# An antibody Fv against a Burkholderia helix-turn-helix protein

The binder covered a mostly helical surface on a helix-turn-helix domain-containing protein from the Burkholderia cepacia complex. One helix offered alanine, leucine and isoleucine side chains alongside arginines, and the loops at its ends and the target's C-terminus extended the site. All structures and outcomes described here were computed from modeled complexes, and none was measured.

Target sequence: MSKHHAHTEYFRDGLVVSPSGAELRAIRLSLSLTQPEAAKVVHVDTRTWQKWEGDERGMHPAYLELFLIKTGV

Starting antibody Fv: VH: QVQLVQSGAEVKKPGASVKVSCKAFGYTFTSHVIHWVRQAPGQGLEWVGWIRIRFGKPNYAQKFQGRVTMTRDTSISTAYMELSRLRSDDTAVYYCARNPNYFVPTDIWGQGTMVTVSS VL: DIQMTQSPSSVSASVGDRVTIACRASESVNKDLNWYQQRPGKAPQLLIYANVLLQSGVPSRFSGSGSGTDFTLTINSLQPEDFATYYCQQLYEPPYTFGGGTKLEIK

Residues are numbered sequentially along each chain, without an antibody numbering scheme. At the start, the light chain lay against target A22 to L29 and the target's N-terminal stretch, while the heavy chain reached target I27, L31, S32 and the C-terminus. Each step edited the best design so far, called the template.

Step 1. Heavy-chain F to E at position 55, in CDR-H2, made computed binding go up sharply. Neither residue had a lasting contact with the target, and heavy-chain P105 lost its contact with target A6, so the contacts did not explain the gain. A charged side chain may have suited this spot better than a hydrophobic ring. E55 entered the template.

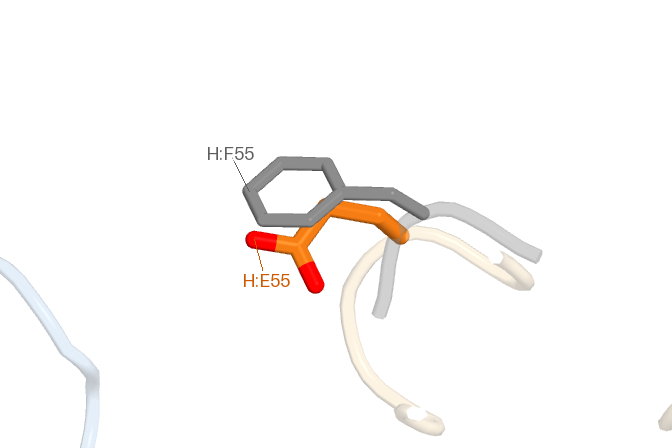
Heavy-chain F to E at position 55, with the old side chain gray and the new one orange; target residues, blue in close-ups, are too distant to appear. In every panel, a dashed line is a polar contact in that particular model; the description keeps to bonds found in a majority of the models.

Step 2. Heavy-chain N to Y at position 99, in CDR-H3, was predicted to be damaging and was dropped. Asparagine had grazed target L29 and S30, whereas tyrosine grazed only S30. Heavy-chain H35 gained a hydrogen bond to target S32, but the bulky ring may have fitted poorly at the base of the loop.

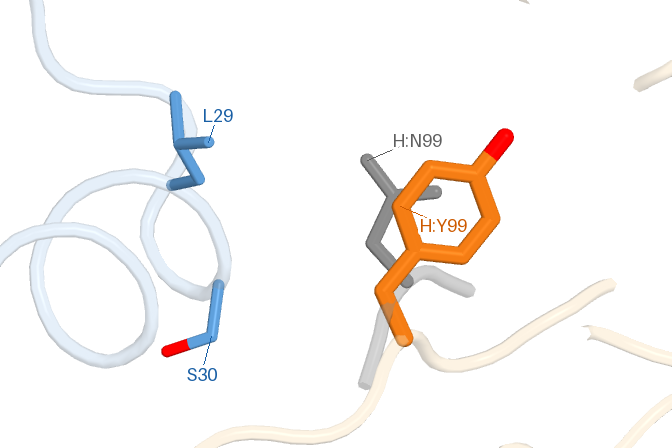
Heavy-chain N to Y at position 99, with target L29 and S30.

Step 3. With heavy-chain P to V at position 100, predicted binding was greatly reduced. Both residues only brushed target A26 and S30, leaving the loss unexplained by contacts. Proline restricts backbone rotation, so it may have held CDR-H3 in a useful shape. The template kept it.

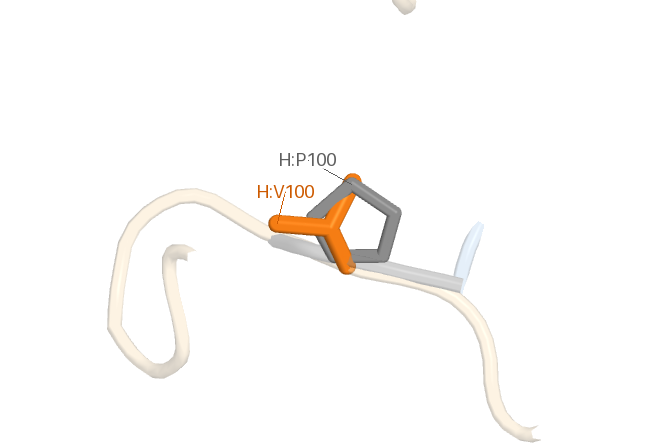
Heavy-chain P to V at position 100, with no target residue near enough to draw.

Step 4. Light-chain A to L at position 50, in CDR-L2, had a strongly negative predicted effect and was discarded. Alanine had nestled against target R25 and A26, with a backbone hydrogen bond to R25. The variant could not be placed reliably on the target, which suggested too little room for leucine against the helix.

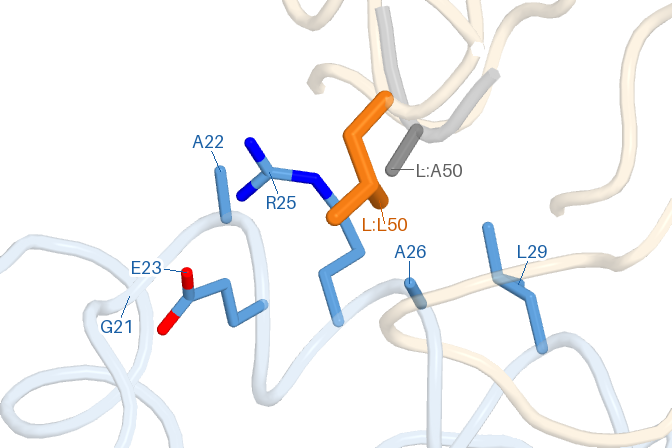
Light-chain A to L at position 50, with the variant laid onto the earlier pose beside target A22, R25, A26 and L29.

Step 5. Heavy-chain P to T at position 58, in CDR-H2, was predicted to be advantageous and was carried forward. Neither residue engaged the target consistently, so any benefit was probably indirect. Threonine has a backbone NH and more freedom than proline, which may have let this segment settle more comfortably.

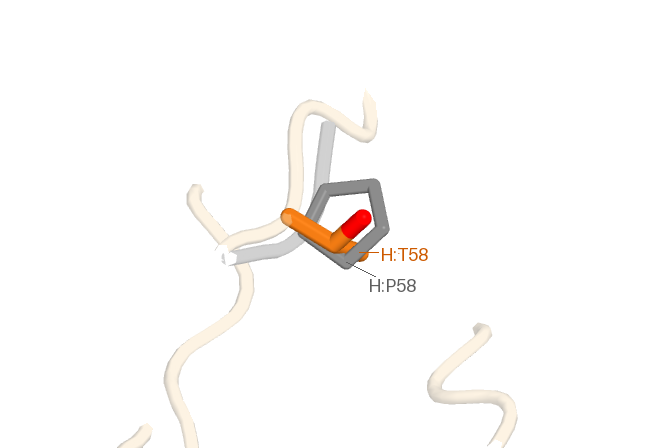
Heavy-chain P to T at position 58, with the old binder laid onto the new pose and no target residue in range.

Step 6. Heavy-chain S to T at position 31, in CDR-H1, left predicted binding essentially unchanged. Serine had hydrogen-bonded to the backbone of target G72 and touched V73, while threonine simply rested against G72. Heavy-chain R54 also lost its packing with target T71, and heavy-chain Y102 its hydrogen bond to target V17, at little apparent cost. The template retained serine.

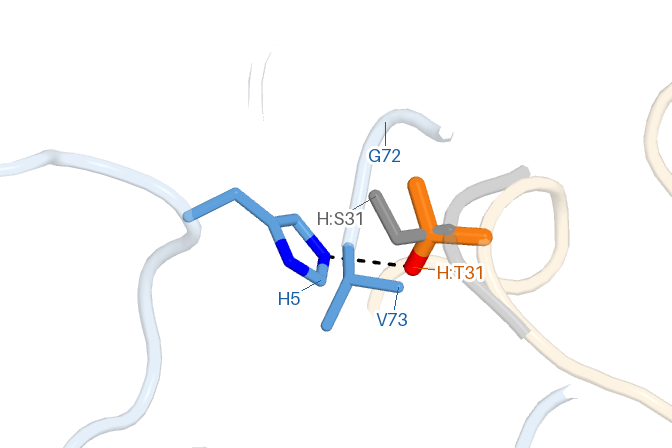
Heavy-chain S to T at position 31, with target H5, G72 and V73.

Step 7. After light-chain L to Y at position 54, in CDR-L2, computed binding went down steeply. Leucine had no persistent target contact in the template, whereas tyrosine lay against target K3 and formed a backbone-to-backbone hydrogen bond with H4. These added contacts did not account for the loss, a reminder that more contact need not mean a better design. Leucine stayed.

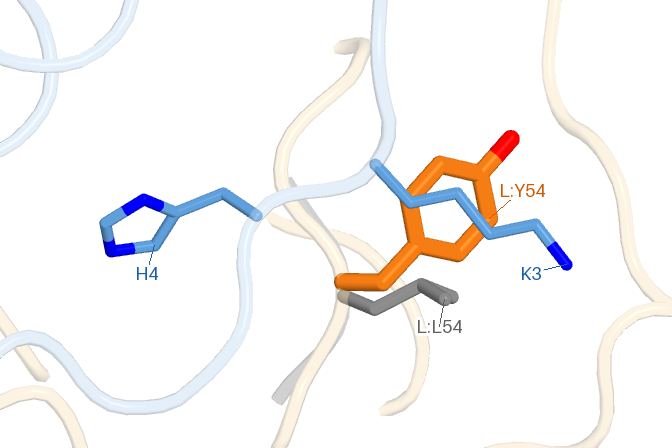
Light-chain L to Y at position 54, with target K3 and H4.

Step 8. The variant with light-chain L to V at position 53 was predicted to bind much worse and was set aside. Leucine had spanned target A22 and E23, but valine reached only A22. Being shorter and branched closer to the backbone, valine probably covered the start of the helix less well.

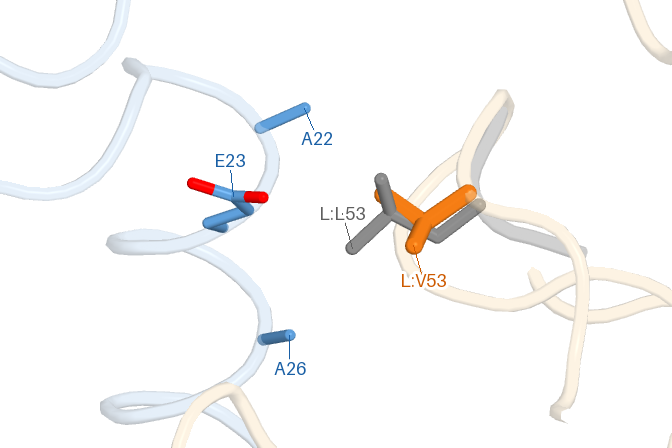
Light-chain L to V at position 53, with target A22, E23 and A26.

Step 9. Heavy-chain Y to R at position 102, in CDR-H3, reduced predicted binding. Tyrosine had lain against target Y10, P19, E23 and I27 and hydrogen-bonded to the backbone of V17. Arginine kept that bond, still touched P19 and I27, and formed a salt bridge with E23, but it lost target Y10, and light-chain L53 lost target E23. The charge pair apparently could not replace the ring's broad packing, so tyrosine remained.

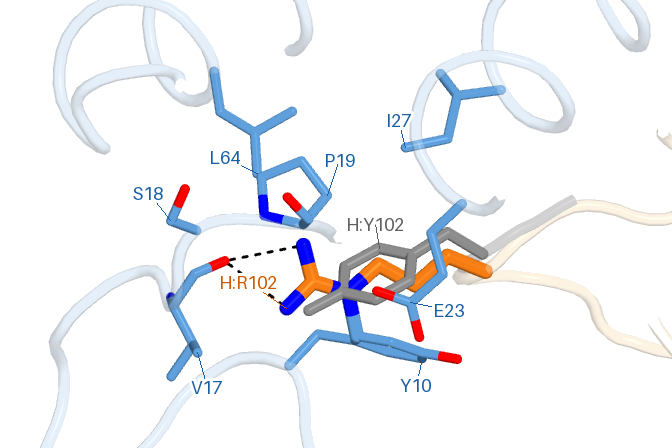
Heavy-chain Y to R at position 102, with target Y10, V17, P19, E23 and I27.

Step 10. For heavy-chain N to V at position 101, the predicted effect was negative. Asparagine had touched target I27 and S30 and hydrogen-bonded to S30. Valine, with no polar side-chain group, kept only the packing with S30. Among other shifts, heavy-chain Y102 lost target V17 and P19 and gained H7, suggesting that asparagine also helped position its neighbor. The edit was not kept.

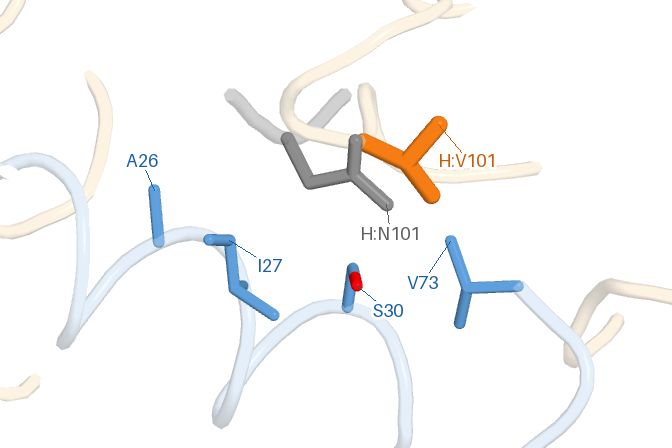
Heavy-chain N to V at position 101, with target A26, I27, S30 and V73.

Step 11. Light-chain L to V at position 91, in CDR-L3, made computed binding go down and was rejected. Valine sat against target L29, which leucine had only skimmed, so the local contact did not explain the result. Heavy-chain V33 lost contact with target S32, perhaps reflecting a small shift between the antibody's domains.

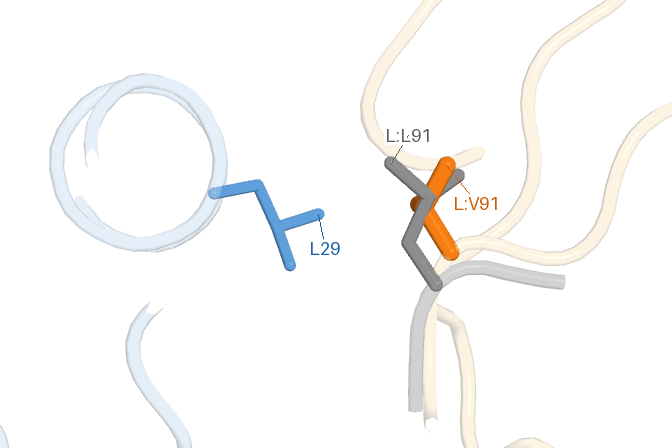
Light-chain L to V at position 91, with target L29.

Step 12. Light-chain V to W at position 52, in CDR-L2, was predicted to be highly damaging. Valine had made only glancing contact with target A22, and the tryptophan variant gave no trustworthy model of the complex. The large indole ring may have crowded the loop away from the helix. Valine was retained.

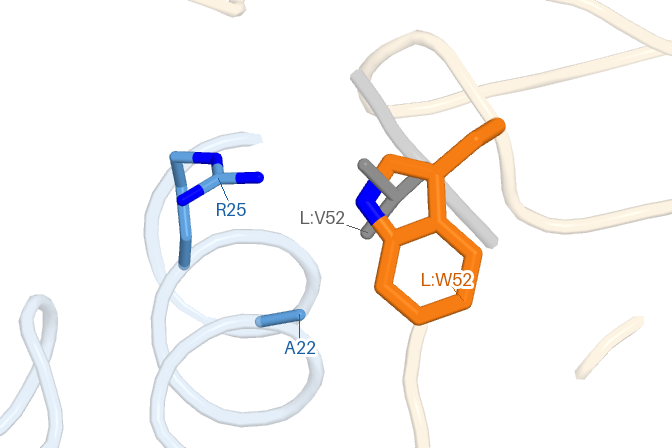
Light-chain V to W at position 52, with target A22 and R25.

Step 13. With light-chain D to E at position 32, in CDR-L1, the design was predicted to bind far worse. Both acids formed a salt bridge with target R28, touched L29 and lay near the like-charged E53. Glutamate also pressed against target R25, and light-chain A50 lost its backbone hydrogen bond to that residue. The extra methylene probably disturbed a close fit despite preserving the charge, and aspartate stayed.

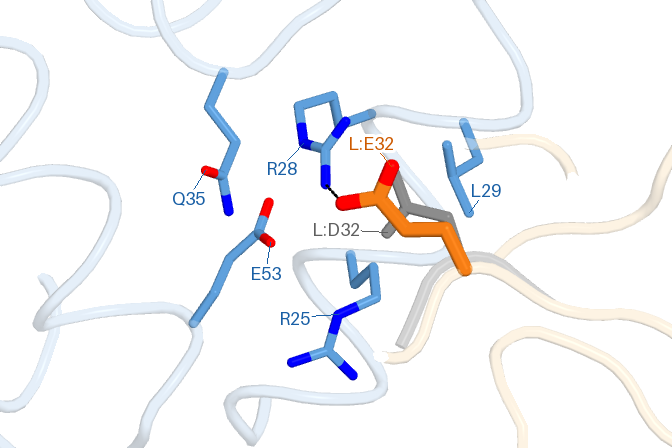
Light-chain D to E at position 32, with target R25, R28, L29, Q35 and E53.

Step 14. Heavy-chain F to G at position 103, in CDR-H3, was predicted to be tolerated. Phenylalanine had covered a hydrophobic patch of target I27, L64, L68 and V73, whereas glycine scarcely reached V73. Heavy-chain N101 also lost packing, but heavy-chain Y102 picked up target L68, which may have compensated. With no clear gain, the template stood.

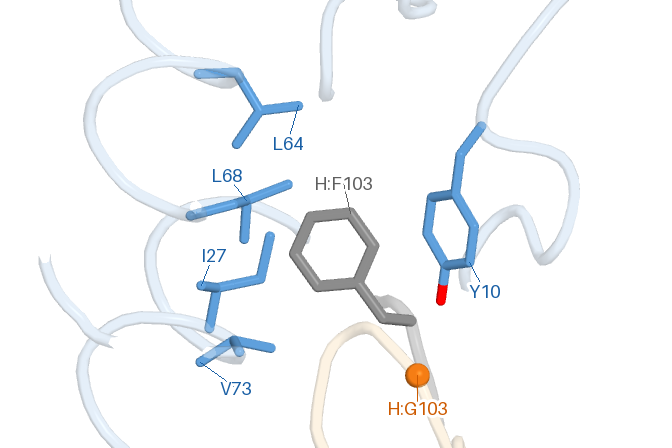
Heavy-chain F to G at position 103, with target Y10, I27, L64, L68 and V73.

Step 15. Heavy-chain F to N at position 103 left predicted binding about the same and was not adopted. Of the ring's contacts, asparagine kept only target V73. Heavy-chain N101 lost its hydrogen bond to target S30, while heavy-chain Y102 again gained target L68. Together with the glycine variant, this suggested that the ring was dispensable despite its extensive contacts.

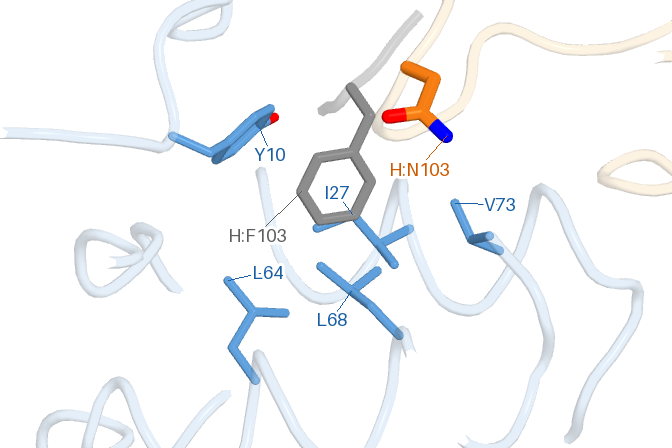
Heavy-chain F to N at position 103, with target Y10, I27, L64, L68 and V73.

Step 16. Heavy-chain H to S at position 32, in CDR-H1, improved predicted binding and joined the template. Neither residue held a stable contact with the target, and heavy-chain S31 lost its hydrogen bond to the backbone of target G72. The contacts offered no explanation, though a smaller side chain may have eased crowding within the antibody.

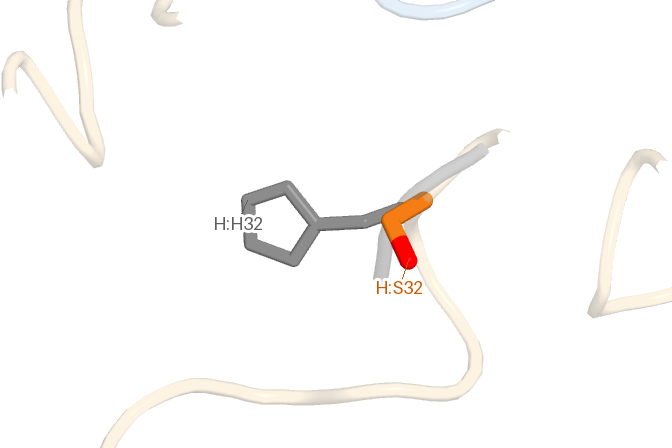
Heavy-chain H to S at position 32, with no target residue near enough to draw.

Step 17. Heavy-chain N to V at position 101, now made on the updated template, again lowered computed binding. Valine lost asparagine's contact with target I27 and its hydrogen bond to S30, which it merely grazed. Heavy-chain Y102 traded target P19 and E23 for Y10 and L68, and heavy-chain F103 lost target I27. This supported a role for asparagine in organizing the loop, and it was kept.

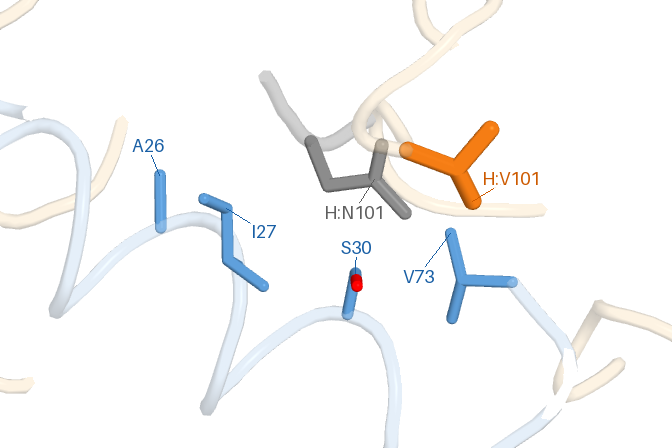
Heavy-chain N to V at position 101, with target A26, I27, S30 and V73.

Step 18. Heavy-chain P to A at position 100 had a negative predicted effect and was dropped. Alanine brushed target A26 and S30 as proline had. However, heavy-chain R54 and N101 lost packing with target T71 and I27 respectively, and light-chain N30 lost a hydrogen bond to target Q35. Since both alanine and valine fell short, proline's backbone constraint seemed the likely asset.

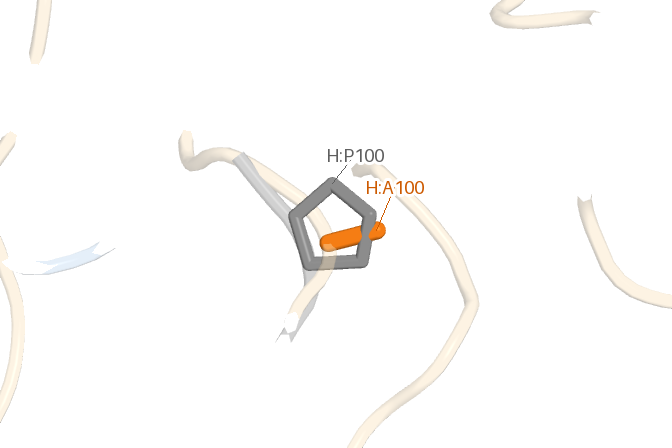
Heavy-chain P to A at position 100, with no target residue in range.

The best design overall carried three heavy-chain edits: F to E at position 55, P to T at position 58 and H to S at position 32. It was predicted to bind far better than the start, and its interface was modeled with confidence.

Final sequence: VH: QVQLVQSGAEVKKPGASVKVSCKAFGYTFTSSVIHWVRQAPGQGLEWVGWIRIREGKTNYAQKFQGRVTMTRDTSISTAYMELSRLRSDDTAVYYCARNPNYFVPTDIWGQGTMVTVSS VL: DIQMTQSPSSVSASVGDRVTIACRASESVNKDLNWYQQRPGKAPQLLIYANVLLQSGVPSRFSGSGSGTDFTLTINSLQPEDFATYYCQQLYEPPYTFGGGTKLEIK

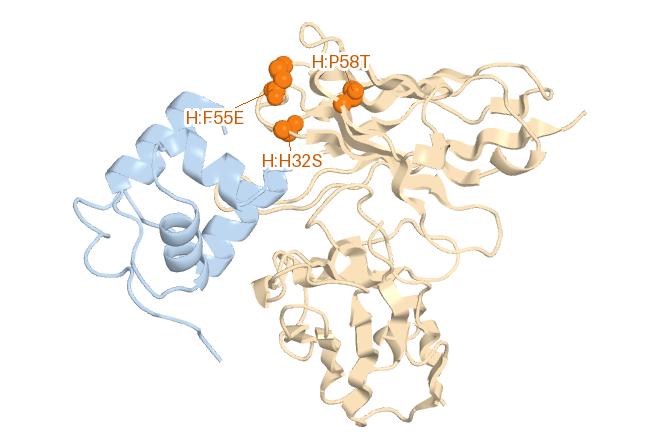
The whole final complex, with the target pale blue, the binder pale orange and the side chains that differ from the start as orange spheres.

The predictions favored a close light-chain fit along the target helix from A22 to L29. That meant a short acid at light-chain position 32 to pair with target R28, a small alanine at 50 against target R25 and A26, and leucine at 53 to span target A22 and E23. In the heavy chain, they favored proline at 100, asparagine at 101 to hydrogen-bond with target S30, and tyrosine at 102 across target P19, E23 and I27. Heavy-chain R52 and R54 hydrogen-bonded to the target backbone but were never varied, while heavy-chain positions 31 and 103 tolerated the replacements tried.

Away from direct contact, the models preferred polar residues at heavy-chain positions 32, 55 and 58, namely serine, glutamate and threonine. They argued against added bulk at light-chain 50, 52 and 54 or heavy-chain 99, against shortening light-chain L53 or L91 to valine, and against lengthening the acid that faced target R28.